# Side-chain swaps in an antibody Fv against a SnoaL-like protein

The starting design was an antibody Fv that could not be placed with confidence on its target, a bacterial SnoaL-like domain-containing protein. All structures and binding effects described here were computed rather than measured.

Target: MPRVTRERLQEFEDFLASYNKCWYEKDLSELRKIHANDGDIIYFDNHKDCDSFDIDDHLKKVKHFFETGNIVNLLYENMIVYENNNSACIIVTLRYSDKPKPGVRSTYYLEKEEMSWRIRHIHYSFDPNED

Starting Fv: VH: EVQLQQSGPELVKPGASVKMSCKASGYTSSISPSHWVKQKPGQGLEWIGYIRPYWGSTKYNEKFKGKATLTSDKSSSTAYMELSSLTSEDSAVYYCARRFVIVYWGQGTLVTVSA VL: DIVMTQSPATLSVTPGDRVSLSCRASQSDSFNVHWYRQKSHESPRLLIKYISQLESGIPSRFSGSGSGSDFTLSINSVEPEDVGVYYCQNDYGYPETFGSGTKLEIK

Predicted starting complex, target first:
């Protein structure tokens, strides 16, 4: 999959901005729509015991977090995207506004469905080279 | 090159409505929202709201609920804003803009409300 | 609503000066602060996004910094083309809000 141009990168910046808005609004319905329709997703989280292996399990954890947690602002840095006709891989550093270090090395694997991008897989890991 | 072409100036009477358009050309993101921004002569920028083209969902500045209605036609890459019950306070330039972080701006549509 | 307070309202400078424009948000810990320049009779133009990220095509004499609630746009050597009104913006949450602007003039 070739690396996208700077101009093409704008679509994926908007994709992640849209994803961040879903979290800000605590909008489970929009969050469901941004994932693969068949619900067969894998989510590897940077926190202990937060992995998910289907969309319904993932959304239960998210709902619980919306009820009990504090939503923090997210910054995405140094985005690189590899794309073919129907899939894309976003590689980015994510930072939390309340604890910006260590950064979170993040991978979003997307598939195009009905003219929109949908999340198939997310992988988060704390950067071992930061505090 | 991405360009946003807005409809021409409007001279209207108080109490009327006006509907303006913003057509995008060149490459556009499939999920990029269309924003609308008001600027009164010699004054600053005021965010009206945005519309997301594929879901049709909108977010409005509460100040403009009931005043502004945002719609879009994704087949023609055109966003619309209708302003209702016009008063002299609605006389301004209205910009359309694109991206979640706004990058692309139209040239503005001047609306003049005169008795 | 997040209020964005800009200062000074007007700044008169000589070409080559280093200048700093101030923006304060009514809410702290925001990454979602962007800077625009609007030249007379033109649409605004994005200069800096997310506090410090220089937008493509913007000269390197522009830079952004800040944290918490206090943000700064810097021009390390002002050129005559930099005349205009500078706006900071916050787009975290709703409504999105702009500051009142700082007018940059050449003496």
């Amino acid at each position: 999959m070739p690396r996208v141009t700077r101009e093409r990168l704008q679509e994926f910046e908007d994709f992640l901005a849209s994803y961040n808005k879903c979290w800000y609004e605590k909008d489970l319905s929009e969050l469901r729509k941004i994932h693969a329709n068949d619900g067969d997703i894998i989510y590897f989280d940077n926190h202990k015991d937060c992995d998910s292996f289907d969309i319904d399990d993932h959304l239960k954890k998210v709902k619980h977090f919306f009820e009990t947690g504090n939503i923090v602002n997210l910054l995405y840095e140094n985005m690189i995207v590899y794309e073919n006709n129907n899939s894309a891989c976003i590689i980015v550093t994510l930072r939390y506004s309340d604890k910006p270090k260590p950064g979170v090395r993040s991978t979003y694997y997307l598939e195009k469905e009905e003219m929109s991008w949908r999340i198939r897989h997310i992988h988060y890991s704390f950067d071992p080279n930061e505090d | 090159e991405v360009q946003l072409q807005q409809s021409g100036p409007e001279l209207v009477k108080p109490g009327a409505s006006v509907k303006m358009s913003c057509k995008a050309s060149g490459y556009t993101s499939s999920i990029s929202p269309s924003h609308w921004v008001k600027q009164k002569p010699g004054q600053g920028l005021e965010w009206i709201g945005y519309i997301r083209p594929y879901w049709g969902s909108t977010k409005y500045n509460e100040k403009f609920k009931g005043k502004a209605t945002l719609t879009s036609d994704k087949s023609s890459s055109t966003a619309y804003m209708e302003l209702s019950s016009l008063t002299s306070e609605d006389s301004a330039v209205y910009y359309c803009a694109r991206r979640f972080v706004i990058v692309y701006w139209g040239q503005g549509t001047l609306v003049t409300v005169s008795a | 609503d997040i209020v964005m307070t800009q200062s000074p309202a007007t700044l008169s400078v000589t070409p080559g000066d280093r200048v700093s424009l101030s923006c304060r948000a009514s809410q702290s810990d925001s990454f979602n602060v962007h800077w625009y320049r609007q030249k007379s009779h033109e649409s605004p133009r994005l200069l800096i996004k997310y506090i410090s990220q220089l937008e493509s095509g913007i000269p390197s004499r522009f830079s952004g910094s800040g944290s918490g609630s206090d943000f700064t746009l810097s021009i390390n050597s002002v050129e005559p083309e930099d005349v205009g009104v500078y706006y900071c913006q916050n787009d975290y949450g709703y409504p999105e809000t702009f500051g009142s602007g700082t007018k940059l003039e050449i003496k």

Numbering is sequential along each chain. Fv residues are marked VH or VL, and each variant was made from the reference, the best design at that point.

## CDR-H1, CDR-H2 and the VL loops

The first variant, VH Y27→V + VL D91→E, changed CDR-H1 and CDR-L3 residues with no assignable contacts. It was expected to lower affinity. Its placement stayed uncertain, leaving the loss unexplained.

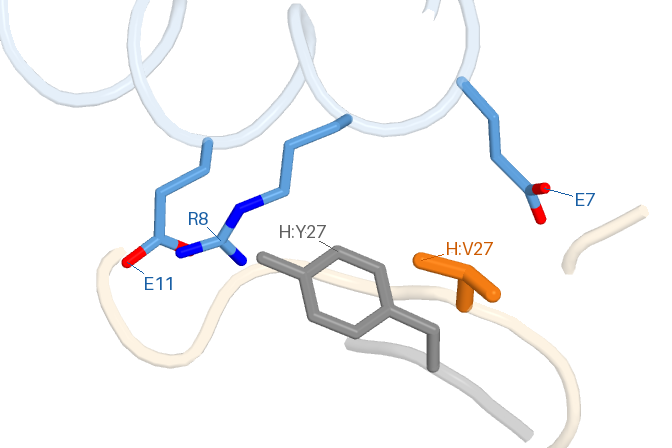
VH Y27→V near target E7, R8 and E11, with the old side chain gray, the new one orange and target residues blue. Each close-up shows one of several predicted models, with close polar atoms joined by dashes; the text follows the consensus of the predictions, so the two can differ.

VH S29→N + VL S30→D replaced serines in CDR-H1 and CDR-L1, also without known partners. The predicted interaction lost strength against the reference, again with no reliable pose to interpret.

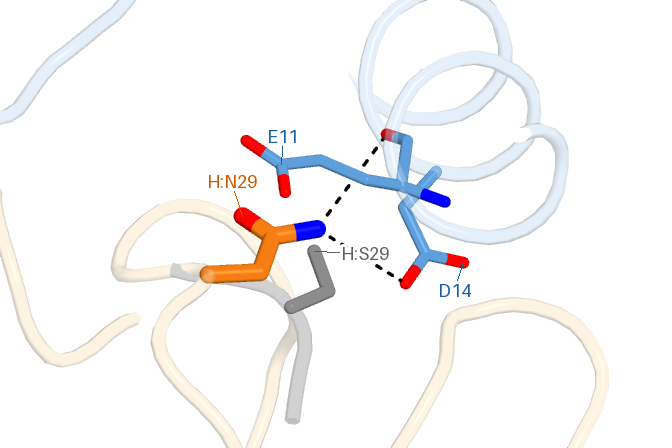
VH S29→N near target E11 and D14.

VH W55→S + VL Y92→M removed aromatic rings of unknown role from CDR-H2 and CDR-L3. The pair diminished predicted binding, and the Fv remained unplaced.

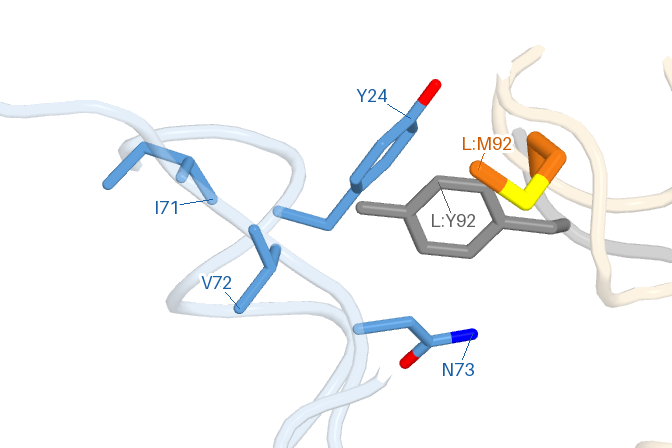
VL Y92→M near target Y24 and N73.

VL Q53→R + VL Y94→R put arginines at CDR-L2 and CDR-L3 positions with no defined contacts. In the model this was a large improvement, and it became the reference. A pose emerged in which VL R53 hydrogen-bonded to the backbone of target Y76 and VL R94 grazed target E25. Added positive charge may have suited this glutamate-rich surface, though neither swap was tried alone.

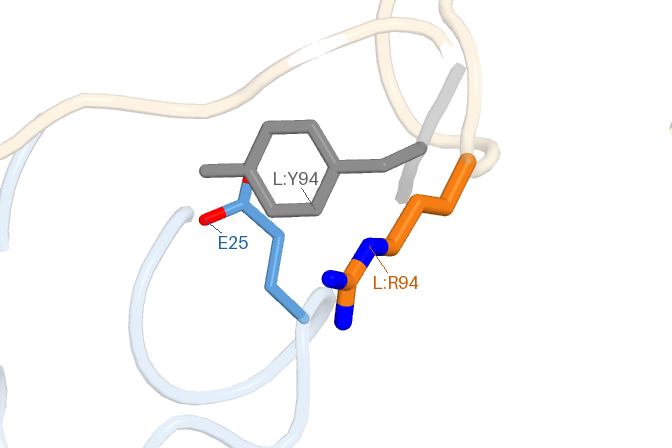
VL Y94→R beside target E25, with the old binder laid onto the new pose.

## The heavy-chain loops and their light-chain neighbors

In VH I31→R + VH R52→W + VL S30→E, VH I31 had rested against target D14 and F15. VH R52 had formed a salt bridge with target E30 and a hydrogen bond to S18, while VL S30 brushed target Y24 and N73. The variant was predicted to bind far worse. The pose became unreliable, possibly through loss of the salt bridge.

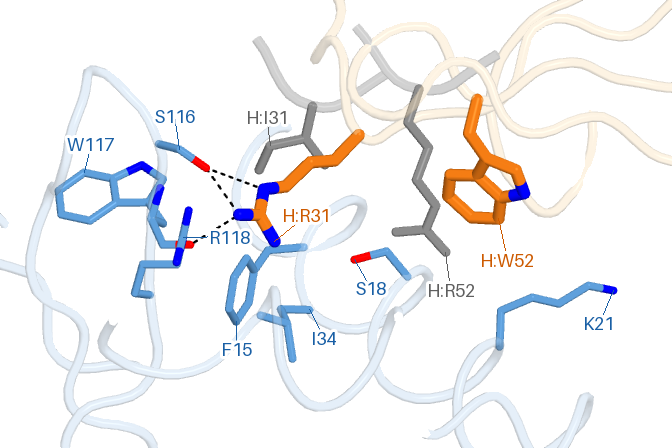
VH I31→R + VH R52→W near target F15, S18, K21 and W117.

VH S30→E + VH I31→Y replaced the same isoleucine and a serine that hydrogen-bonded to target E11 through both side chain and backbone. It was expected to lower affinity sharply. No dependable placement remained; a glutamate facing target E11 and a bulkier neighbor were both plausible causes.

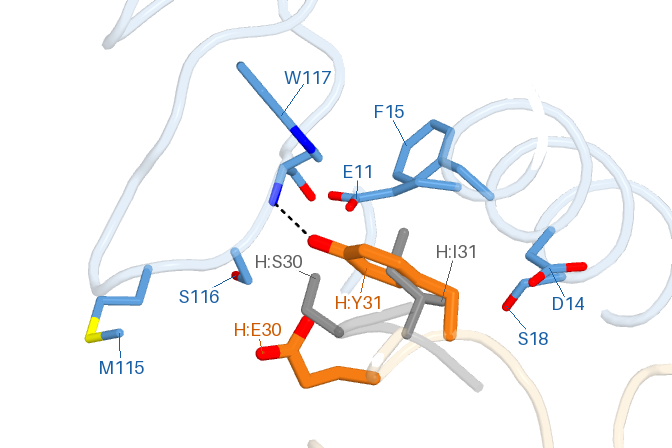
VH S30→E + VH I31→Y near target E11, D14 and F15.

VH R52→W was next made alone, removing the arginine that engaged target S18 and E30. The modelled interaction lost much of its strength. This swap was enough to unsettle the pose, probably because tryptophan could not supply the charge that paired with target E30.

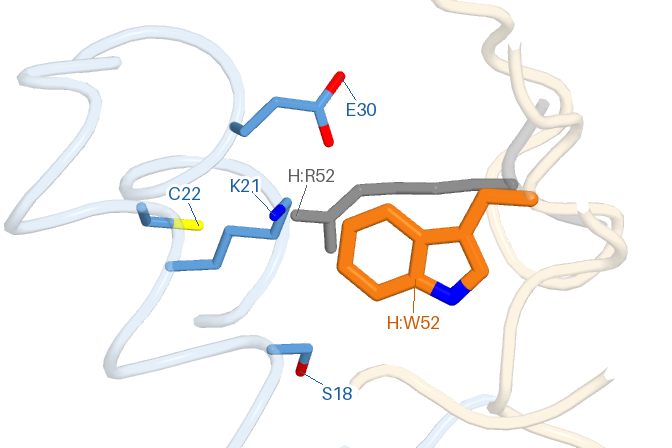
VH R52→W near target S18, K21 and E30.

VH R99→G + VL F31→N + VL Y92→M touched three loops. VH R99 in CDR-H3 had lain against target Q10 and salt-bridged D14, the VL F31 backbone had bonded to target N73, and VL Y92 had leaned on target Y24. Predicted binding was greatly diminished. The Fv lost its defined position, perhaps for want of the charge pair, although the swaps could not be separated.

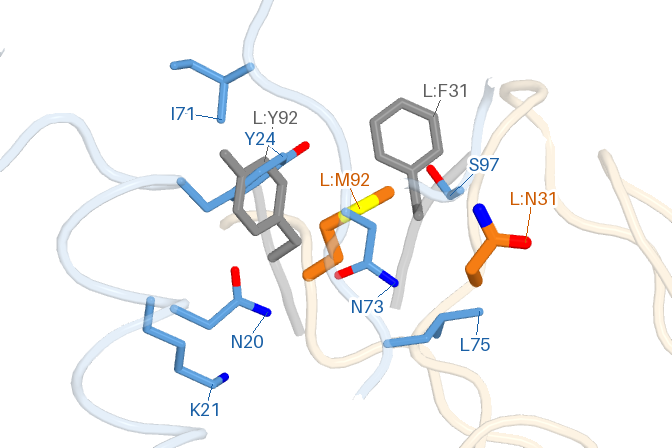
VL F31→N + VL Y92→M near target K21, Y24 and N73.

VH R52→Q + VL S30→Q put neutral amides in place of the arginine at target E30 and the serine skimming target Y24 and N73. Computationally, it was a large step backward, with no trustworthy pose. Glutamine can still donate hydrogen bonds, so the result suggested that charge or reach mattered at VH 52, though the VL swap may have contributed.

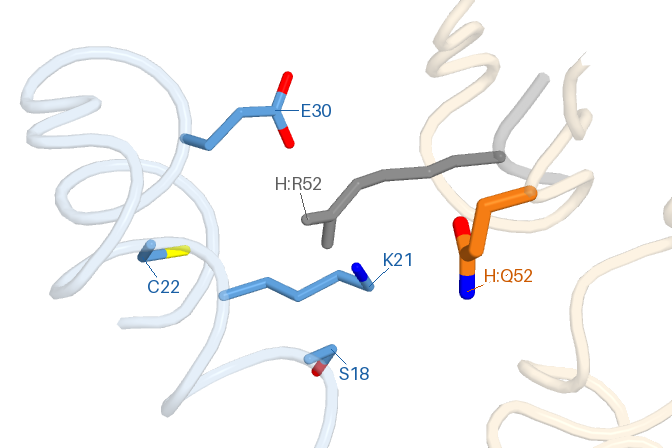
VH R52→Q near target S18, K21 and E30.

## The tip of CDR-H2 and the CDR-H3 arginine

VH W55→S, now on its own, removed a ring that had lain against target K33 and R118. The variant was predicted to bind better and became the reference. VH S55 hydrogen-bonded to target E30, and new bonds elsewhere included VH S29 to target E11, while VH S57 lost its bond to target K33. A small hydroxyl apparently suited this charged patch better than a bulky ring, a benefit not seen when the swap accompanied VL Y92→M in the starting design.

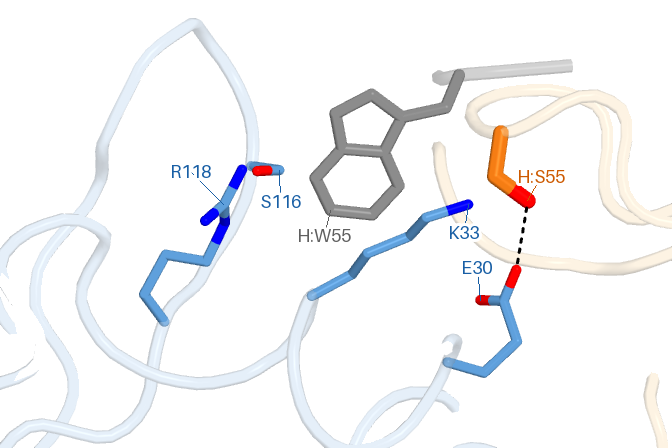
VH W55→S near target E30, K33 and R118.

VH Y54→D replaced a tyrosine in contact with target S116. It was expected to leave affinity about intact, and the reference was retained. The aspartate sat near the like charge of target E30, and several hydrogen bonds lapsed while VL N32 gained one to target N73. These contacts did not readily explain the tolerance.

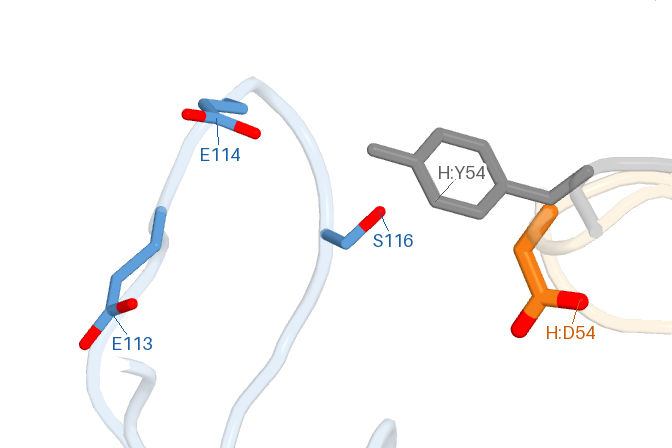
VH Y54→D near target E113, E114 and S116.

In VH S55→L + VH R99→W + VL Y92→M, the serine had bonded to target E30, the arginine to target Q10, E13 and D14, and the tyrosine had touched target Y24 and N73. The computed interaction was far weaker than that of the reference. The pose was no longer secure, plausibly because hydrophobic side chains had replaced partners of the target's acidic residues.

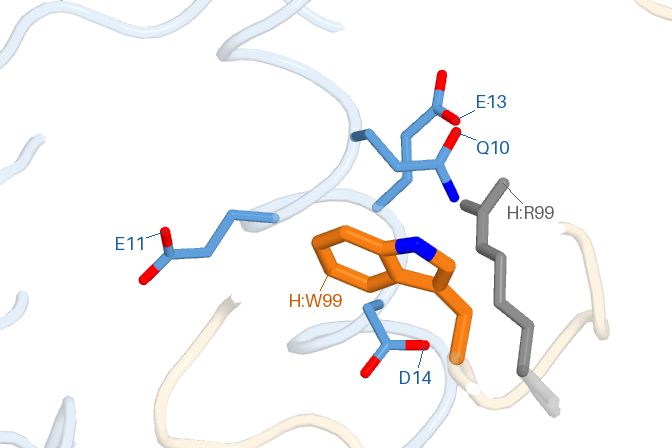
VH R99→W near target Q10, E13 and D14.

## CDR-H1 and CDR-H3 along the target's first helix

VH I31→S + VH S32→F + VH F100→V redistributed bulk. VH I31 had contacted target D14 and F15, VH S32 had just reached target D14, and VH F100 had covered target A17, S18 and K21. The combination greatly improved predicted binding and became the reference.

VH S31 now hydrogen-bonded to target E11, and VH F32 lay across target Q10 and D14. VH V100 still contacted target A17 and K21 and added a backbone bond to D14. VH R52 gained a salt bridge to target E25 but released S18, and VH Y54 bonded to target E30. The loops may have seated more closely on the helix, but no single swap could be credited.

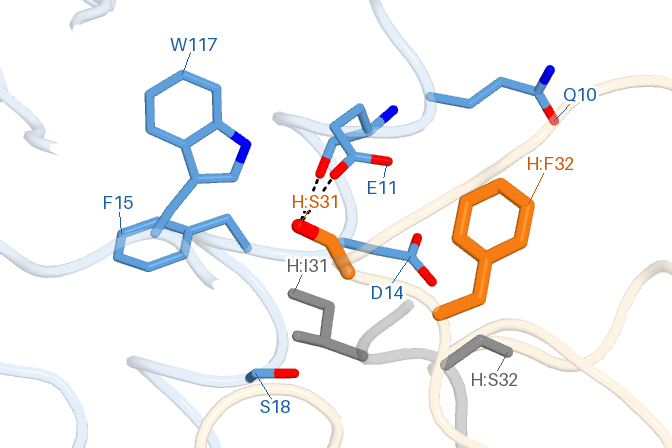
VH I31→S + VH S32→F near target Q10, E11, D14 and F15.

VH F32→R + VH Y104→N replaced the ring over target Q10 and D14 and a CDR-H3 tyrosine hydrogen-bonded to Q10. The model showed a large setback. VH R32 formed a salt bridge with target D14, but VH N104 made no lasting contact. The new charge pair apparently did not make up for losing contact with target Q10.

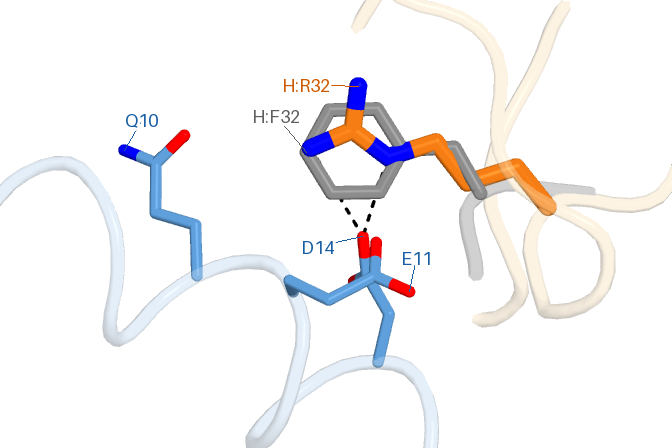
VH F32→R near target Q10, E11 and D14.

VH S29→Q + VH S30→N enlarged serines that both hydrogen-bonded to target E11. The variant was predicted to bind far worse. The pose shifted: VH Q29 only skimmed target E11 and M115 to W117, VH N30 had no stable partner, and VH Y27 and S31 also lost bonds to target E11. The longer amides probably fitted poorly around that carboxylate.

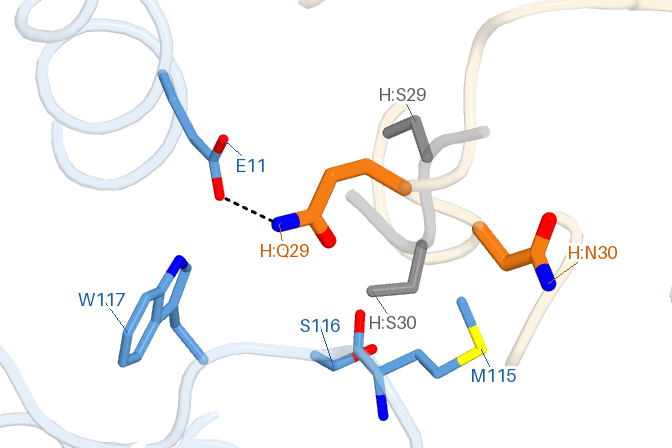
VH S29→Q + VH S30→N near target E11, M115, S116 and W117, with the old binder laid onto the new pose.

VH F32→Q + VH Y104→E altered the aromatic pair at target Q10 and D14. It was expected to lower affinity substantially. VH Q32 kept only the contact with target D14, VH E104 found no steady partner, and the VH S30 and S31 backbones released target E11. Both variants at this pair lost their contacts with target Q10, suggesting that at least one ring helped seat the loops.

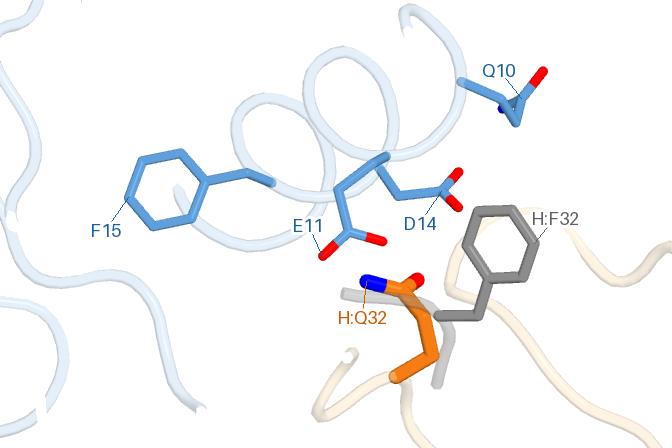
VH F32→Q near target Q10, E11, D14 and F15.

## The interface as a whole

The best design carried VH I31→S, S32→F, W55→S and F100→V, with VL Q53→R and Y94→R. It had a confidently modelled interface and was predicted to bind far better than the start.

Final Fv: VH: EVQLQQSGPELVKPGASVKMSCKASGYTSSSFPSHWVKQKPGQGLEWIGYIRPYSGSTKYNEKFKGKATLTSDKSSSTAYMELSSLTSEDSAVYYCARRVVIVYWGQGTLVTVSA VL: DIVMTQSPATLSVTPGDRVSLSCRASQSDSFNVHWYRQKSHESPRLLIKYISRLESGIPSRFSGSGSGSDFTLSINSVEPEDVGVYYCQNDYGRPETFGSGTKLEIK

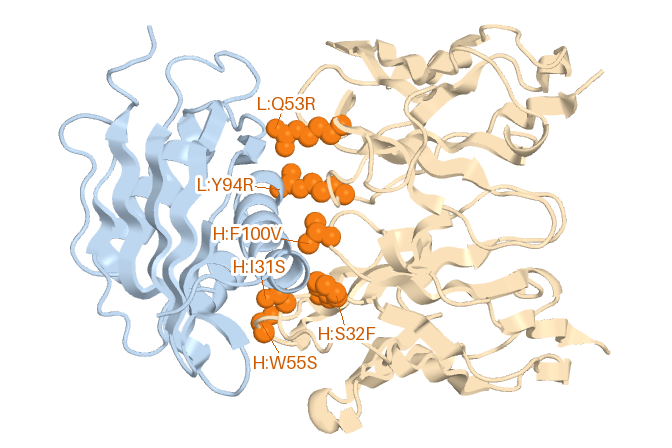
The final complex, with the target pale blue, the binder pale orange and side chains that differ from the start as orange spheres.

The predictions favored arginines facing the target's acidic clusters: VH R52 at target E25, D27 and E30, and VH R99 at target E13 and D14. They favored small hydroxyl side chains at VH 29 to 31 around target E11 and at VH 55 beside target E30. Aromatics at VH 32 and 104 suited target Q10, with a compact valine at VH 100 against target A17 and K21. On the light chain, VL R53 and R94 reached the backbone of target Y76 and E25, and VL E96 paired with target K21.

Among these positions, only VH 52 and 55 were supported by single swaps. The models argued against removing either VH arginine, enlarging the serines at target E11, or trading the aromatic pair for polar residues, even when that offered a new salt bridge.